Reshaping a minibinder against a polymer-forming cytoskeletal protein

The starting design is a 63-residue minibinder that lays two strands and a helix against a polymer-forming cytoskeletal protein from an unclassified Syntrophorhabdus.

Target sequence, possibly a single domain: MAYVASNASSKDEKAGTVFAGDLEVQGTVKFKSSLMIEGVFSGEIISEGVLTVGPSAKVTATIRTKTLVSRGEINGDVYADEQVVLEETAVHNGNITSPGIVIERGSTFNGSCSMKRANAGNTGSF

Starting design: MINILVEEIGNRYYIRMEDDEPPFVNFDIQWLLDVARRVPDGDSIDVLVNGQPVRLRVRRRPQ

The predicted pose of the binder on its target:
């Protein structure tokens, strides 16, 4: 209950890393817990946790993550171990491979879905 | 036969595969959701998706 860390109120404050809206980054990013992108990113994202893409963000990348929550524009392929969530403002151009997909009304997806079961071993850790 | 579950909860659709074998199925999500909207709660429909037979099961719940 008390997520002191600031936060840690269970939302994004555990994230640790936020790429702000006026930031433009190119490269490969690897992280274990969470990353919020609010600006422009290109390259490759590799994560064992949660990637969140904000409503004004533009991400052109191959994304490998446990969970993706998108409110912004993604151009590229996503490989998620557990879930992809496209919220109302999201636009996704590219293919999604994930055992589960959540689509909010209003989002746009242009691409193919490949649905496969999650890795049983990895889901056992949490 | 590929089995896909669509659960509508509030303004969100939760789409997942119910099969044990992970087939490669390719679909337009908006088309799939348009079909799912026409299926009664708790019912299913068989459709062809890029030539593959798919059983689409639908459940609906309030938020």

All structures and binding effects here come from computation, not measurement. Residues numbered above 63 belong to the target, and the others named here to the binder.

The binder's second strand pairs with the target's backbone at I101 and I103. Nearby, E8 forms a salt bridge with target R105, and R12 with E87 and E104. The third strand and the helix rest F27, I29 and L33 on a hydrophobic patch of target I103, F109, C113 and M115. Each design below modifies the best so far, called the reference.

1. It would seem that E8Q with Y14I leaves predicted affinity far lower. In the reference, E8 pairs with target R105 and Y14 lies against V102. Glutamine removes the charge and isoleucine the aromatic ring, and no reliable bound pose emerges. Either swap could be responsible, and neither is kept.

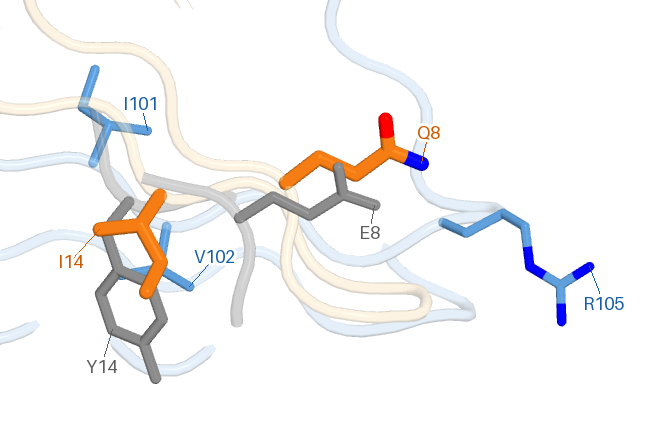
Y14I and E8Q beside target I101, V102 and R105, with old side chains gray, new ones orange and target residues blue. In every panel, a dashed line is a polar contact in that particular model; only those that persist from model to model count as bonds in the text.

2. One would expect the D20Y, I29L design to bind about as tightly as the reference. Loop position 20 only grazes target R117 with either side chain. In the helix, leucine meets I103, F109 and C113 just as isoleucine does, suggesting that this patch accepts either shape. The reference stays.

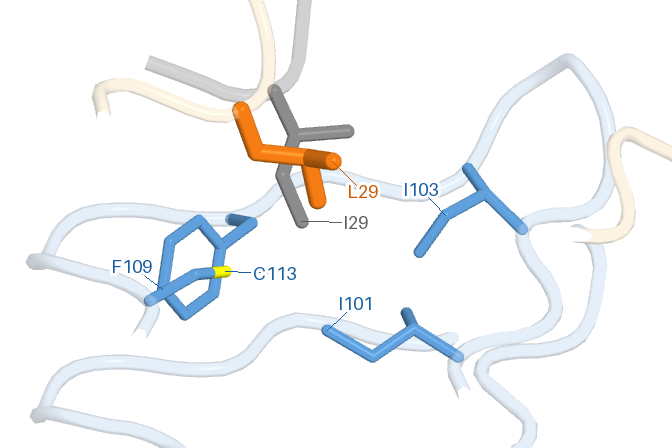
I29L with target I101, I103, F109 and C113.

3. With M17L and N26T, predicted affinity improves. On the second strand, leucine keeps methionine's contact with target M115 and adds K116. On the third, threonine hydrogen-bonds to S114, where asparagine only brushed S112 and C113. Either could help, and both enter the reference.

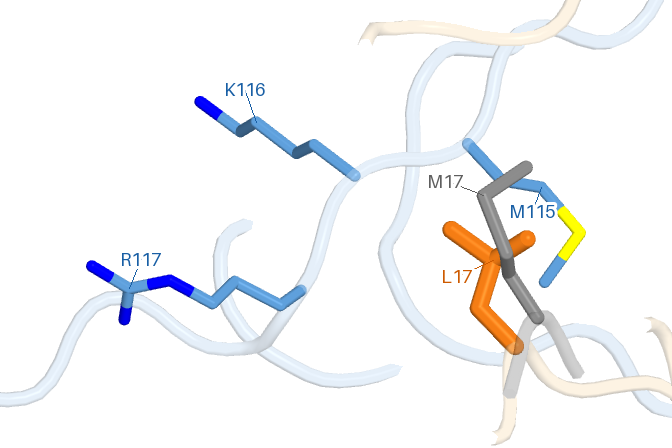
M17L with target M115, K116 and R117.

4. P23V with F24E would seem to raise predicted affinity. Proline barely reaches target M115, whereas valine makes a backbone hydrogen bond with R117, plausibly because it has the amide hydrogen that proline lacks. E24 lies against K116 as phenylalanine did, while I29 loses a contact with I101. The credit cannot be divided, and both swaps carry forward.

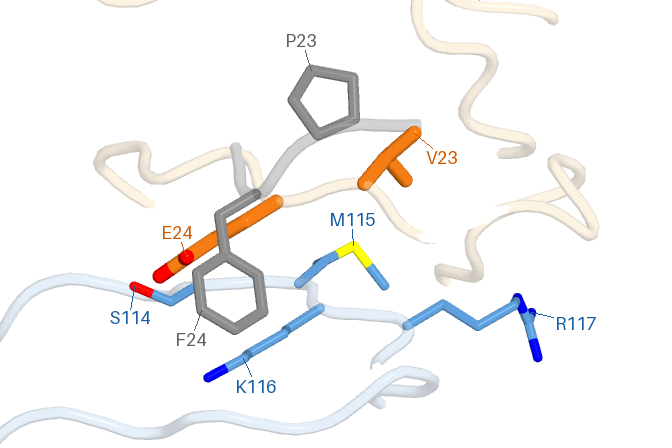
F24E and P23V with target S114, M115, K116 and R117.

5. The L17F design is expected to bind more weakly than the reference. Phenylalanine still touches target M115, K116 and R117, but the backbone hydrogen bonds that L17 makes here with P99 and R117 disappear. The bulky ring may push the strand out of position. Leucine stays.

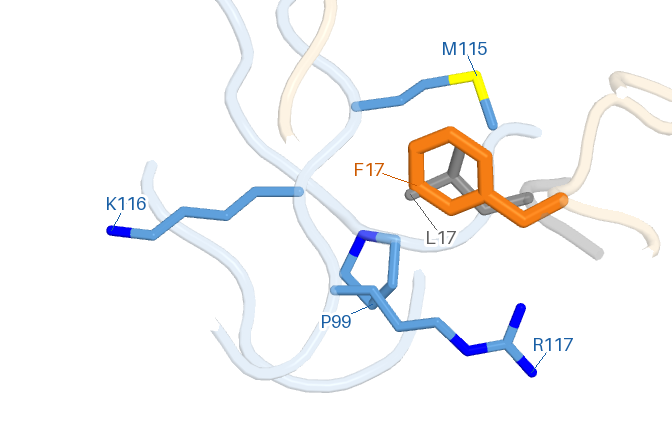
L17F with target P99, M115, K116 and R117.

6. Predicted affinity is severely compromised by Y14Q with E24Y. The swaps replace the ring against target V102 and the acid beside K116, and the binder has no dependable placement. Position 24 held an aromatic residue in the starting design, so suspicion leans toward the loss of Y14, though it is not isolated. Both swaps are dropped.

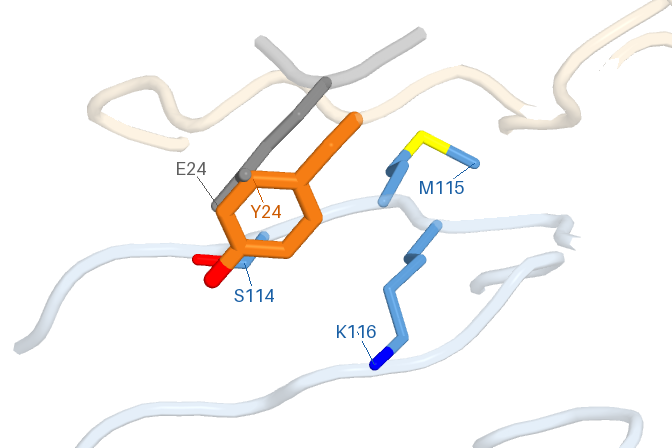
E24Y with target S114, M115 and K116.

7. It would seem that V23L with F27W leaves modelled affinity much lower. Position 23 loses its backbone bond to target R117. W27 still touches C113 and M115 but no longer pairs with the C113 backbone, so the larger side chains may be lifting the third strand. New contacts from Y13 to R105 and D20 to R117 do not rescue the design, which is set aside.

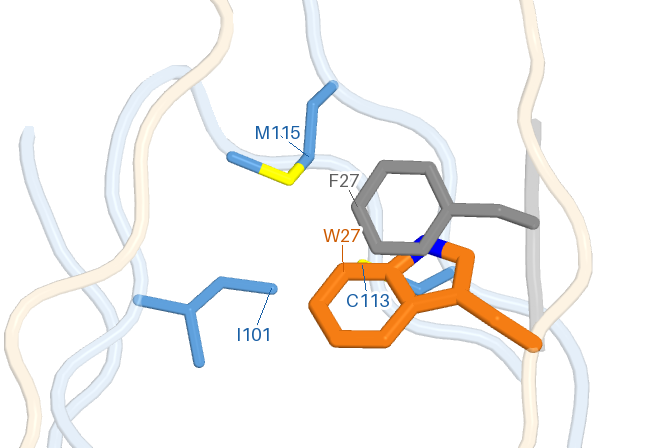
F27W with target I101, C113 and M115.

8. One would expect the E8S, R12G, F27Y design to bind far more weakly than the reference. The side chains that form salt bridges with target R105, E87 and E104 are gone, and a hydroxyl is added to the ring that sat on C113 and M115. With no trustworthy pose, these effects cannot be separated. The reference stands.

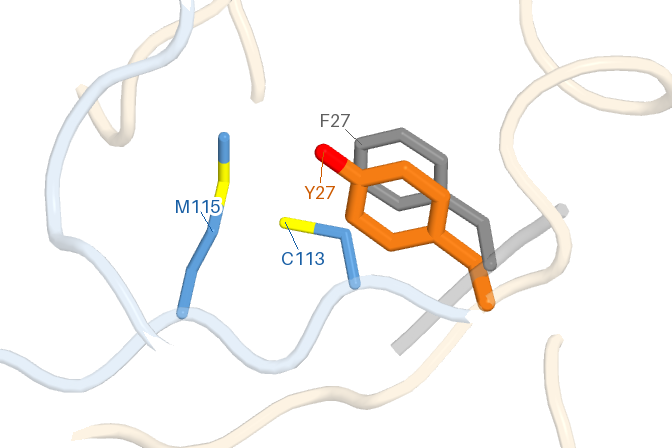
F27Y with target C113 and M115.

9. For E8K with R12V, predicted affinity falls sharply. Lysine puts a positive charge where glutamate faced target R105, and valine cannot pair with E87 or E104. Again no convincing pose emerges, this time with F27 intact, which suggests that at least one of these charged positions matters greatly. Neither swap is kept.

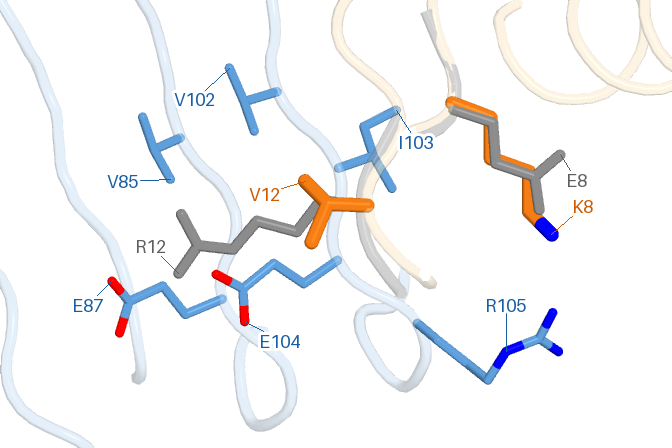
R12V and E8K with target V85, E87, V102, I103, E104 and R105.

10. Together, I15V, L17P and I29Q appear to leave predicted affinity far lower. Valine shortens a side chain resting on target M115, proline removes an amide hydrogen where the strand pairs with P99, and glutamine brings polarity to I103 and F109. Any of these might explain why the bound pose is uncertain. All are discarded.

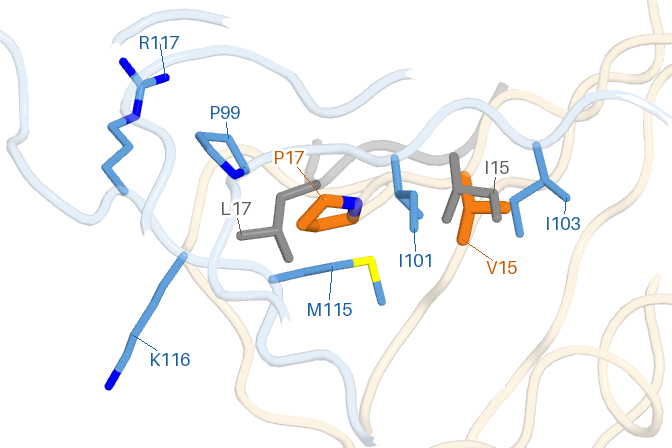
I15V and L17P with target P99, I101, I103, M115, K116 and R117.

11. The V23D, E24D, F27L design should, by prediction, bind about as tightly as the reference. D23 loses the bond to target R117, D24 stays against K116, and L27 keeps both the C113 backbone bond and the M115 contact. Meanwhile I15 shifts from M115 to I101, V25 meets M115, and N11 meets R105. These gains may offset the losses, and the reference is unchanged.

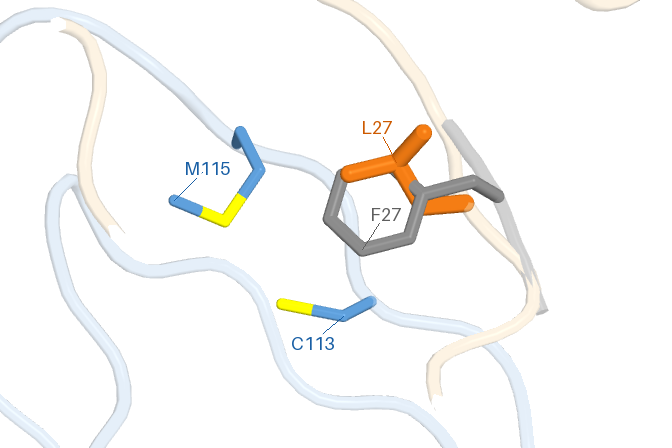
F27L with target C113 and M115.

12. Predicted affinity is compromised by T26I. Isoleucine touches target S114 but lacks the hydroxyl to hydrogen-bond with it, and V23 loses its bond to R117. Although E24 picks up a bond to S114 and I15 touches I101, this lone swap suggests that threonine's polar tip is useful. T26 stays.

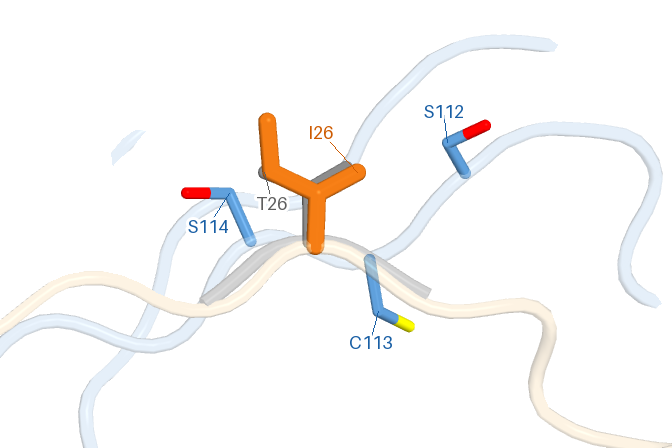
T26I with target S112, S114 and C113.

13. It would seem that N11R, D19N and D20E leave predicted affinity higher. In its loop, R11 trades asparagine's contacts with target E104 for a salt bridge with E88, keeping the backbone bond to R105. N19 retains its backbone bond to R117, and E20 only skims R117 and A120. The salt bridge is the likeliest contributor, though untested alone. All three join the reference.

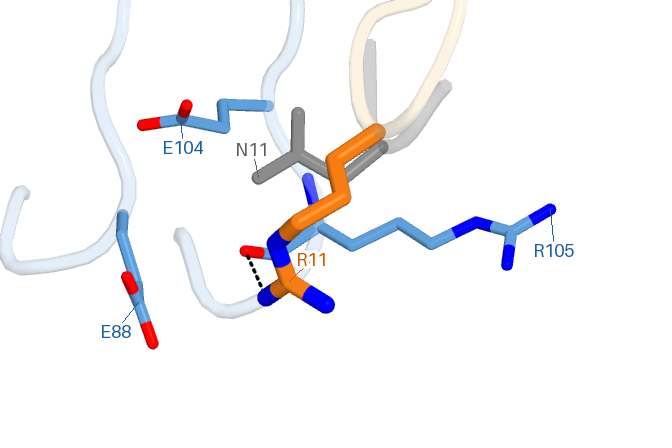
N11R with target E88, E104 and R105.

14. One would expect the Q30N design to bind more tightly than the reference. Glutamine at this helix position has no lasting target contact, whereas asparagine hydrogen-bonds to the backbone of target F109. The shorter side chain probably holds its amide at a better distance. This design becomes the reference.

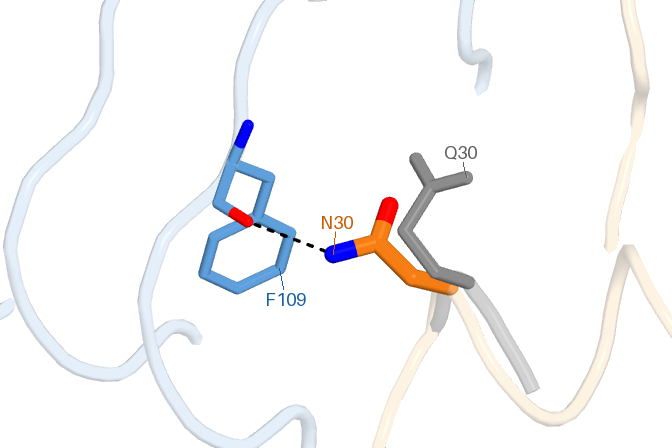
Q30N with target F109.

15. With E8T, I15L and V23F, predicted affinity drops steeply. T8 loses the salt bridge to target R105, and F23 the backbone bond to R117, while L15 preserves isoleucine's contacts with I101 and M115. Added contacts from I4 to M115, L17 to P99 and I29 to C113 do not compensate. Positions 8 and 23 are the likelier causes, and nothing is kept.

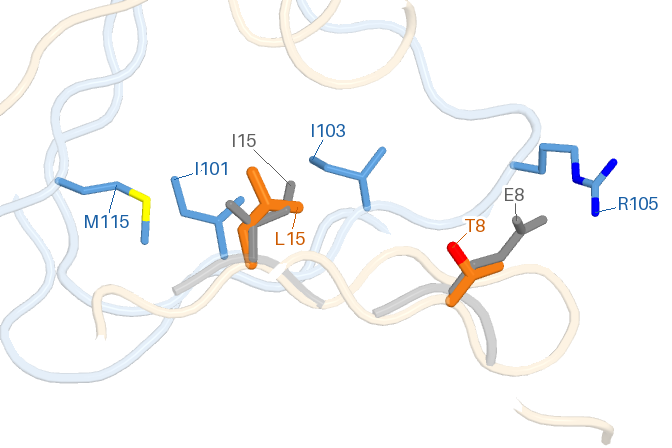
I15L and E8T with target I101, I103, R105 and M115.

16. E20D, V23P and I29Q would seem to leave predicted affinity much lower. Positions 20 and 23 both lose backbone bonds that they make to target R117 in the reference. Q29 touches I103, F109 and C113, but placing a polar amide on this hydrophobic patch probably carries a cost. No swap is isolated, and the reference holds.

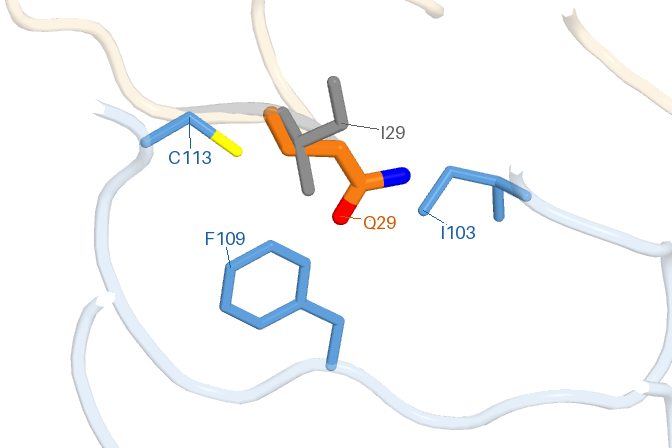
I29Q with target I103, F109 and C113.

The best design overall is design 14, which carries N11R, M17L, D19N, D20E, P23V, F24E, N26T and Q30N. It is predicted to bind far better than the start, with a confidently modelled interface.

Its sequence: MINILVEEIGRRYYIRLENEEPVEVTFDINWLLDVARRVPDGDSIDVLVNGQPVRLRVRRRPQ

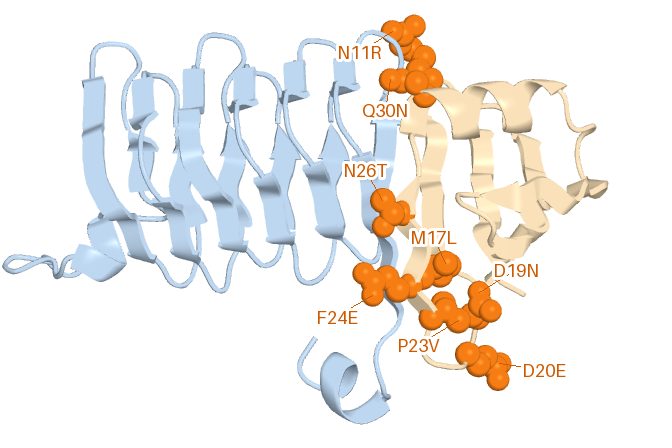
The final complex, with the target pale blue, the binder pale orange and side chains that differ from the start as orange spheres.

The predictions favor a binder that pairs backbones with two stretches of this target: I101 to R105 through binder positions 11, 13 and 15, and C113 to R117 through 23, 25 and 27. Around that frame they favor an acid at 8 for target R105, arginines at 11 and 12 for E88, E87 and E104, and tyrosine at 14 over V102, although none of these was changed alone. The hydrophobic patch appears to want aliphatic residues at 15, 17, 29 and 33, with phenylalanine or leucine at 27. Short polar side chains suit its edges: threonine at 26 for S114 and asparagine at 30 for the F109 backbone.

The clearest things to avoid are phenylalanine at 17 and isoleucine at 26, each unfavorable on its own. Combined swaps also argue, less directly, against removing the charges at 8 and 12 or the ring at 14, against proline in the pairing strands, against larger side chains at 23 or 27, and against glutamine at 29.